# Editing a minibinder against heat shock protein 15

The binding site on heat shock protein 15 from Pseudomonadota posed a mixed chemical problem. It was rich in arginine and lysine, yet also displayed aromatic and aliphatic side chains, so a binder had to accommodate both charge and nonpolar surface.

Target sequence: MAKAETESQENQRLDKWLWAARFYKTRSLAVEAINGGKVHANGQRAKPSRTIRPGDQLAISLPPYEYVIDVLGLQKQRRPASEAQLLYQETPESREKRELLREQIKNEPLGFRDQKGRPSKRDRRHIIKFTRGD

Starting design, a 78-residue minibinder with three helices: QEEEDDDWDEMTLEDVQDWMMQVYDLLDIGLSRAAADYLFDMAEELEKHAAGNPELMSQARRMFWRAWDEVEAALAAQ

In silico complex, binder last:
């Protein structure tokens, strides 16, 4: 008879996978990015709870770059970067596009740089509070 | 069986170091405001997810201080 637990080992939530693969450093950031449309799975906008499996392709926007990767494996725990890198493989086209964009930005930073602007008051308060070290 | 990873929102020193590398990469290509935004995001997430780890917070604060000095200088040079 079928085992009740087998399906949980063959897939994983998109948000947890992105965290385990080290594309996002926290769950909050992964969930926010997915809900903001920064992550597409197999060409479709996804929800954080969408299940993914090896063989899926993800497009992940991490400005200024976009990464297109093939999912190679699943892992429920966050492991060191050398292990996390084994969970996916970036497509050659994605890597080439990122490197070209990096060169474009370096050659014309004014065209890509944010307009002159100050960090918000909230942002500056966070830095001051954080650096004081309670 | 292995417990579900119920602390998958926990940050480690490696996470902080990776984040700092991203900040410096953005500075290297001239995107100083984006670098500042990354630093602010890291500080916010550390306060939410690592406040109970004083050793990590101490190390992270020192790294933030140095990076913030560079980001602030780059923003002023715009």
């Amino acid at each position: 008879m079928a085992k009740a637990e087998t399906e949980s080992q063959e897939n994983q939530r998109l948000d947890k996978w992105l965290w385990a693969a080290r594309f996002y450093k926290t769950r909050s950031l992964a969930v926010e990015a997915i809900n903001g449309g920064k992550v597409h799975a197999n060409g479709q906008r996804a929800k954080p709870s969408r299940t993914i499996r090896p063989g899926d392709q993800l497009a992940i926007s991490l400005p200024p770059y976009e990464y297109v990767i093939d999912v190679l494996g699943l892992q429920k725990q966050r492991r060191p970067a050398s292990e996390a890198q084994l969970l996916y493989q970036e497509t050659p086209e994605s890597r080439e596009k990122r490197e070209l964009l990096r060169e474009q930005i370096k050659n014309e930073p004014l065209g890509f740089r944010d307009q002159k602007g100050r960090p918000s008051k909230r942002d500056r308060r966070h830095i001051i509070k954080f650096t004081r070290g309670d | 069986q292995e417990e579900e990873d119920d602390d998958w929102d926990e940050m480690t020193l490696e996470d902080v170091q990776d984040w700092m590398m991203q900040v410096y990469d953005l500075l290297d290509i001239g995107l100083s405001r984006a670098a500042a935004d990354y630093l602010f995001d890291m500080a916010e997430e550390l306060e939410k997810h690592a406040a109970g780890n004083p050793e990590l917070m101490s190390q992270a604060r020192r790294m933030f201080w140095r990076a913030w000095d560079e980001v602030e200088a780059a923003l002023a040079a715009q």

All structures and binding outcomes were model predictions, untested at the bench. Each candidate was built from, and compared with, the best design so far, called the incumbent.

## Candidate 1: F64R

Phe64, in binder helix 3, lay against the target's Ile127 and Phe130. The F64R variant's predicted grip was looser than before, and it was discarded. The model could not place it reliably, but a charged side chain probably suited this nonpolar patch poorly.

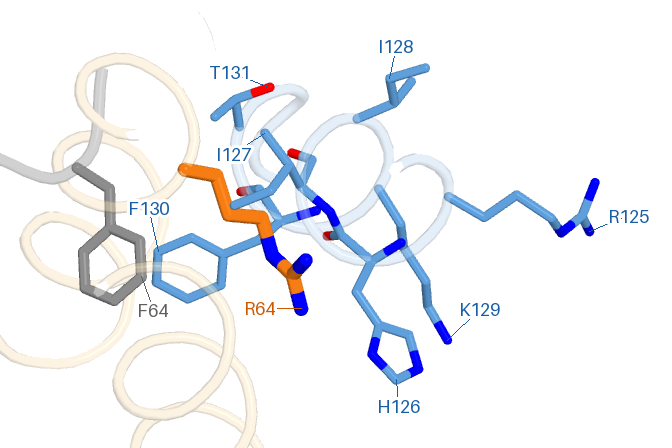
F64R overlaid on the earlier design's pose near target Ile127 and Phe130, with the old side chain gray, the new one orange and target residues blue. Dashes in these pictures mark polar contacts in a single prediction; some don't hold up in repeat predictions, and the text doesn't count them.

## Candidate 2: E44Y

Glu44, in binder helix 2, touched target His126. The E44Y variant was predicted to bind about as well as the incumbent, which stayed. Tyrosine met the same histidine, and its ring apparently added little.

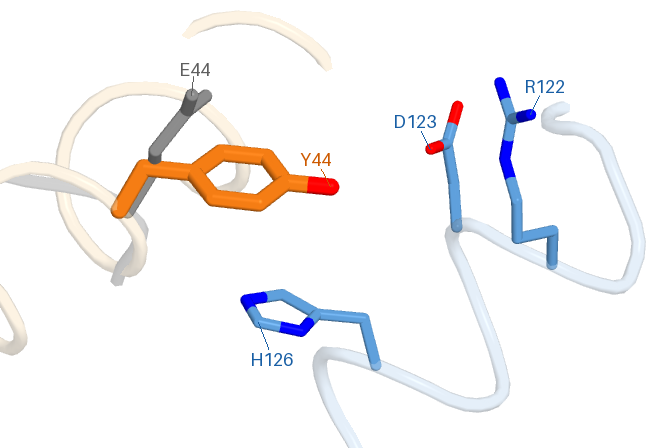
E44Y beside target Arg122, Asp123 and His126.

## Candidate 3: E14K

Glu14, in binder helix 1, formed a salt bridge with target Arg22 and a hydrogen bond to the Ala81 backbone. E14K left the modelled hold looser and was rejected. No dependable pose emerged, though lysine would plausibly be repelled by Arg22.

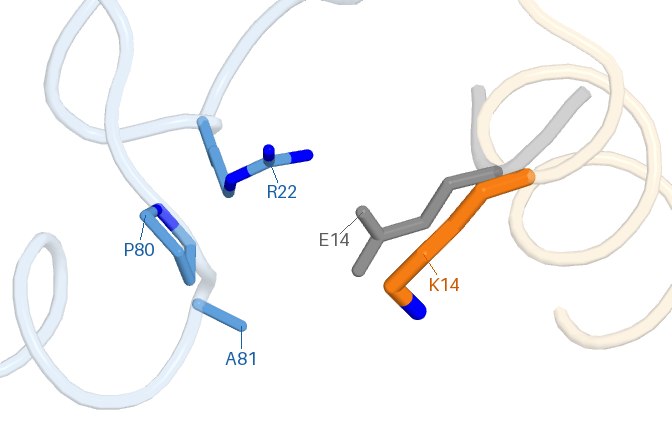
E14K near target Arg22, Pro80 and Ala81.

## Candidate 4: E14R/L39E

This candidate replaced the same Glu14 together with Leu39, a helix 2 residue that only grazed target Ile127. Predicted affinity fell sharply, and neither edit was kept. The pose was again uncertain. Arginine may have repeated the repulsion, and glutamate may have disturbed the binder's own packing, but their effects could not be separated.

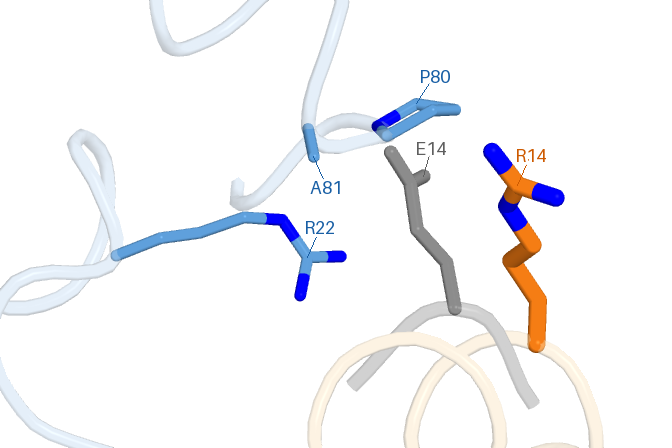
E14R near target Arg22, Pro80 and Ala81.

## Candidate 5: W8E

Trp8, in the binder's N-terminal loop, rested against target Lys16, Trp19 and Arg27, with a backbone hydrogen bond to Trp19. The modelled interface after W8E was plausibly more stable, and this candidate became the incumbent.

Glu8 kept the Trp19 interactions, formed salt bridges with Lys16 and Arg27, and added a backbone-to-backbone hydrogen bond with Arg27. Binder Asp9 also gained hydrogen bonds to target Ser28. Charge pairing seemed to serve this basic patch better than aromatic bulk.

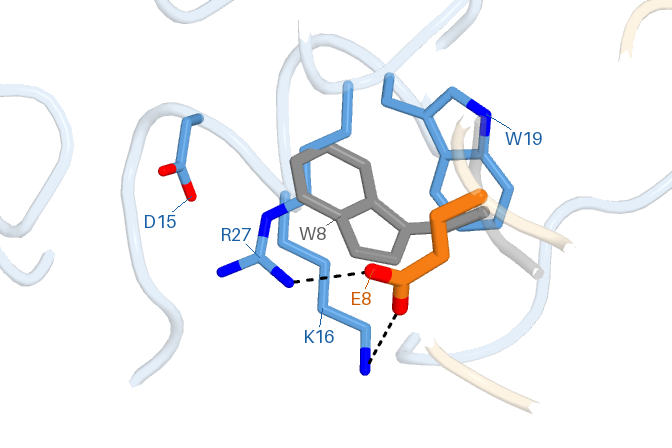
W8E among target Lys16, Trp19 and Arg27.

## Candidate 6: D9N/L75F

Binder Asp9 hydrogen-bonded to target Ser28, while Leu75, in helix 3, scarcely reached target Gln115. D9N/L75F was a predicted gain for binding, and both edits were carried forward.

Asn9 retained the Ser28 bonds, added one to the target's Arg27 backbone and touched Thr26. Phe75 lay across target Gly117, Arg118 and Pro119. An amide can donate as well as accept hydrogen bonds, and a flat ring can cover exposed loop surface, so either edit could have helped.

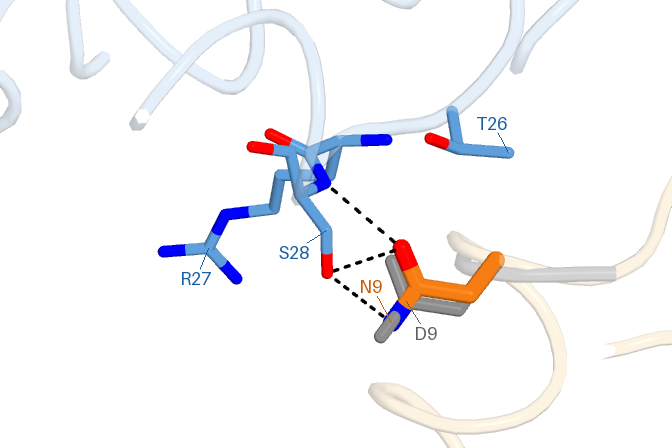
D9N beside target Thr26, Arg27 and Ser28.

## Candidate 7: I29F

Ile29, in binder helix 1, nestled against target Arg102, Ile105 and Lys106. The I29F variant's computed grip was much looser, and isoleucine stayed. Phe29 reached only Arg102, and binder Asp25 lost its salt bridge to that residue. The ring was probably the wrong shape for a space that fitted a compact, branched side chain.

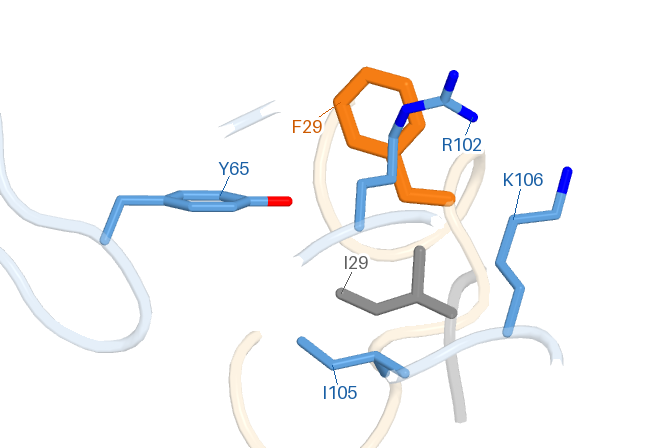
I29F near target Arg102, Ile105 and Lys106.

## Candidate 8: R33D

Arg33, in binder helix 2, contacted target Asp114, Lys116 and Pro119 and hydrogen-bonded to the Gly117 backbone, with its charge close to that of Lys116. The R33D variant was predicted to be a stronger binder and replaced the incumbent.

Asp33 leaned on target Arg113 and hydrogen-bonded to the Asp114 backbone, while binder Gln78 gained a hydrogen bond to Arg113. An acid may have suited this largely basic loop better, despite the nearby negative charge of Asp114. Binder Glu14 lost its bridge to target Arg22, suggesting that this pair was dispensable.

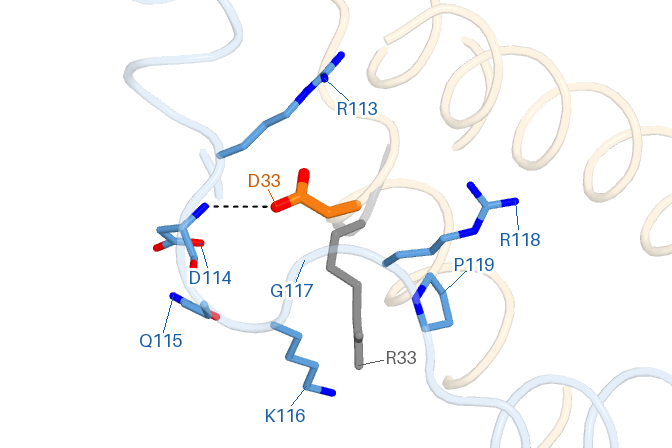
R33D beside the target loop from Arg113 to Pro119.

## Candidate 9: R61W

Arg61, in binder helix 3, hydrogen-bonded to the backbone of target Phe130 and touched Phe130, Thr131 and Gly133. R61W left the predicted hold far looser and was dropped. Tryptophan still met Phe130 and Thr131 but lost the hydrogen bond and the Gly133 contact. Arginine's flexible reach and polar tip probably mattered at this helix end.

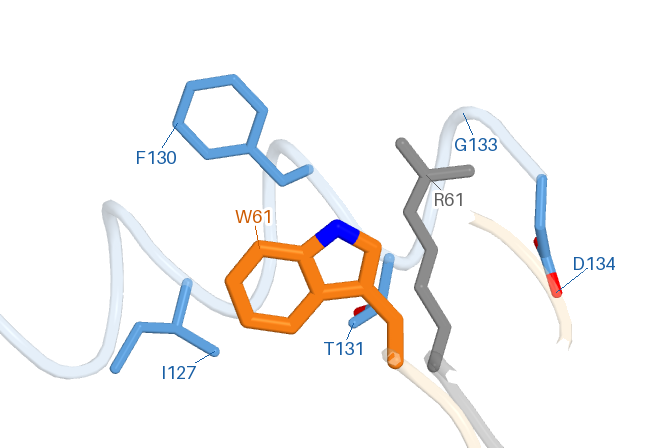
R61W near target Phe130, Thr131 and Gly133.

## Candidate 10: E44S

In the incumbent, binder Glu44 no longer made any persistent target contact. Computed affinity held after E44S, and the edit was not adopted. Serine made no lasting contact either. Together with the tyrosine result, this suggested a tolerant position at the interface's edge.

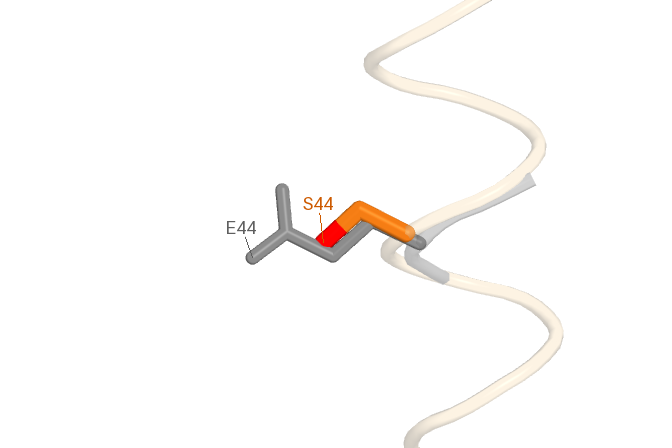
E44S, with no target residue close enough to be drawn.

## Candidate 11: D25E/D33N

Asp25, in binder helix 1, formed a salt bridge with target Arg102, and binder Asp33 engaged target Arg113 and the Asp114 backbone. The modelled interface after D25E/D33N was plausibly less stable, so both aspartates remained.

Glu25 kept the bridge and added a hydrogen bond to target Tyr65. Asn33 shifted to target Lys116, and binder Tyr38 and Glu72 lost their links to target Pro63 and Arg124. Neutralizing position 33 may have been costly, but the longer acid at 25 could also have displaced the binder.

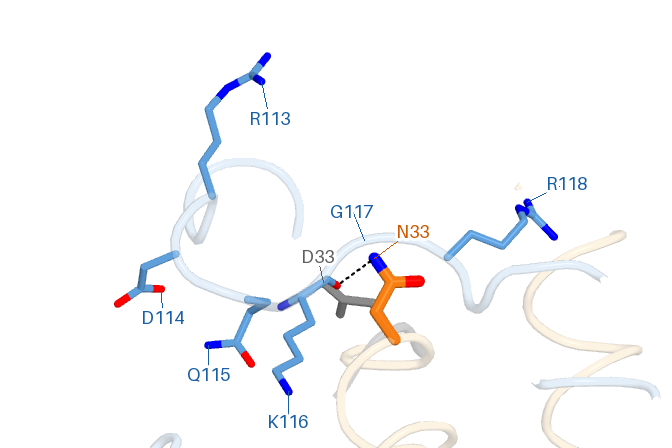
D33N near target Arg113, Asp114 and Lys116.

## Candidate 12: F64Y

Binder Phe64 now lay against target Ile127, Phe130 and Thr131. F64Y was a predicted loss for binding and was set aside. Tyrosine held no stable target contact. As with arginine, a polar group seemed unwelcome here, perhaps because burying it without a partner is costly.

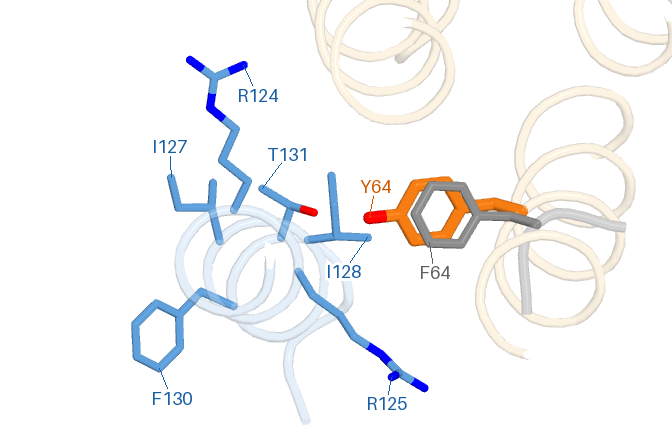
F64Y near target Ile127, Phe130 and Thr131.

## Candidate 13: N9H/S32Q

Binder Asn9 touched target Thr26 and hydrogen-bonded to the Arg27 and Ser28 backbone, whereas Ser32, in helix 2, only brushed target Arg113. The N9H/S32Q variant's predicted grip was far looser, and it was rejected.

Gln32 remained marginal, but His9 lost the hydrogen bonds and merely skimmed target Trp19 and Arg78. Binder Glu8 also lost its Lys16 bridge and Trp19 interactions. Histidine may have dislodged the loop, although neither edit was tried alone.

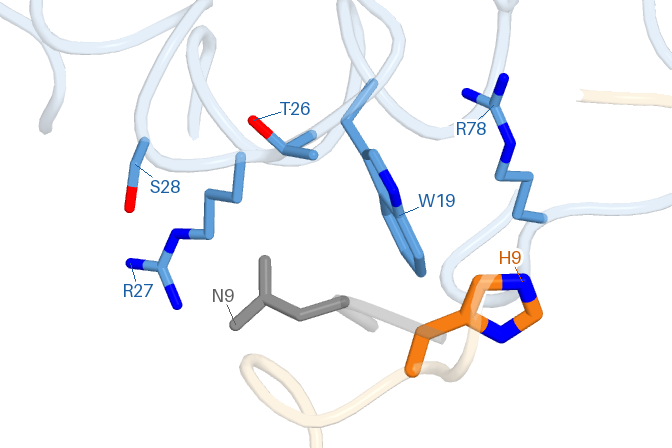
N9H near target Trp19, Thr26, Arg27, Ser28 and Arg78.

## Candidate 14: D18A

Asp18, in binder helix 1, lay against target Lys25 and formed a salt bridge with it. The D18A variant was about equal to the incumbent in predicted binding, and the incumbent stood. Alanine hardly reached Lys25, while binder Glu14 regained its bridge to target Arg22. The lost pair may have been worth little, or been offset.

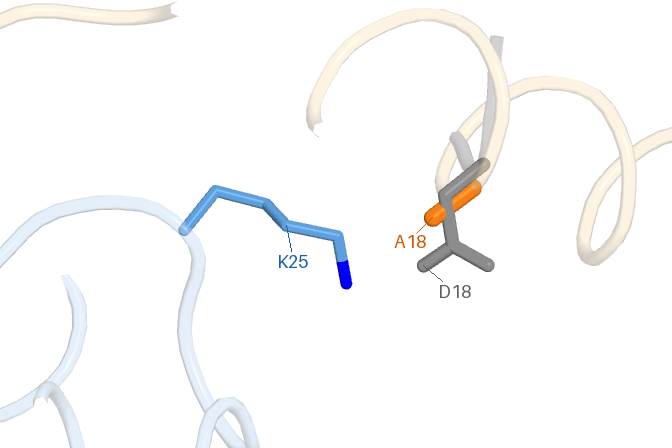
D18A beside target Lys25.

## Candidate 15: F40L/E45Y

In binder helix 2, Phe40 rested on target Ile127, and Glu45 hydrogen-bonded to target Thr26 while touching Thr26 and Leu29. F40L/E45Y left the modelled hold much looser, and neither edit was retained. Both new residues kept those contacts, although binder Asn9 lost its links to target Thr26 and Arg27. The contacts did not clearly explain so large a decline.

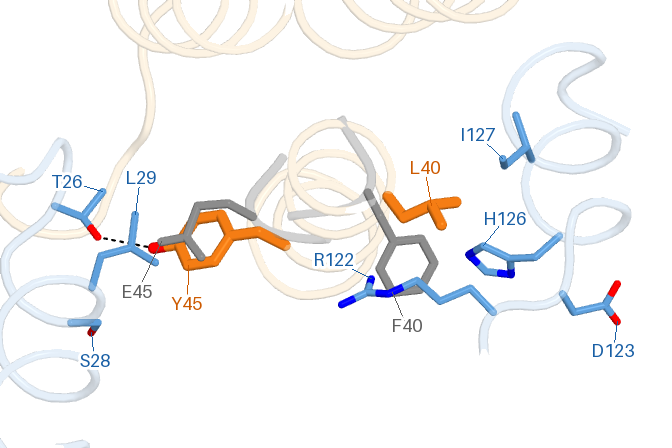
E45Y and F40L near target Thr26, Leu29 and Ile127.

## Candidate 16: E45D

Here Glu45, the binder's partner for target Thr26 and Leu29, was changed alone. Predicted affinity decreased steeply after E45D, and glutamate stayed. Asp45 touched Leu29 but no longer reached Thr26, and binder Asn9 again lost Thr26 and Arg27. Since tyrosine had kept the Thr26 bond in a candidate that also fared badly, glutamate's overall fit beside the loop may have mattered beyond that bond.

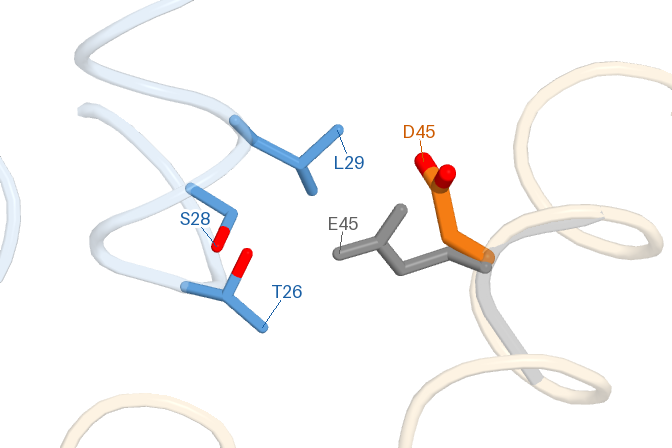
E45D near target Thr26, Ser28 and Leu29.

## The final design

The best design was candidate 8, carrying W8E/D9N/R33D/L75F. It was predicted to bind far better than the start, with a confidently modelled interface.

Final sequence: QEEEDDDENEMTLEDVQDWMMQVYDLLDIGLSDAAADYLFDMAEELEKHAAGNPELMSQARRMFWRAWDEVEAAFAAQ

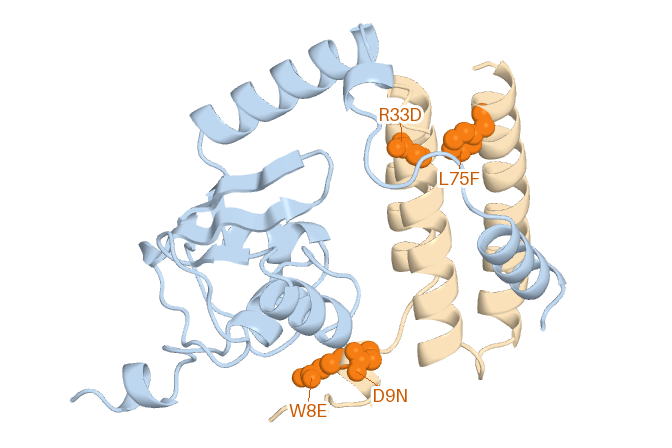
The final complex, with the target pale blue, the binder pale orange and side chains that differ from the start as orange spheres.

## What the target wanted from a binder

The predictions favored acids facing basic target surfaces: binder Glu8 at Lys16 and Arg27, and Asp33 beside Arg113. They also favored keeping binder Glu45 at target Thr26 and Leu29, and Arg61 at the target's Phe130 backbone. Binder Asn9, bonded to the target's Arg27 and Ser28 backbone, and Phe75, covering target Gly117 to Pro119, were supported only as a pair.

Nonpolar contacts appeared to require a close fit, with branched Ile29 against target Arg102, Ile105 and Lys106, and Phe64 against target Ile127 and Phe130. Binder positions 18 and 44 tolerated the edits tried.

The predictions argued against positive charge at binder positions 14 and 33, polar groups at 64, the aromatic replacements tried at 29 and 61, and a shorter acid at 45.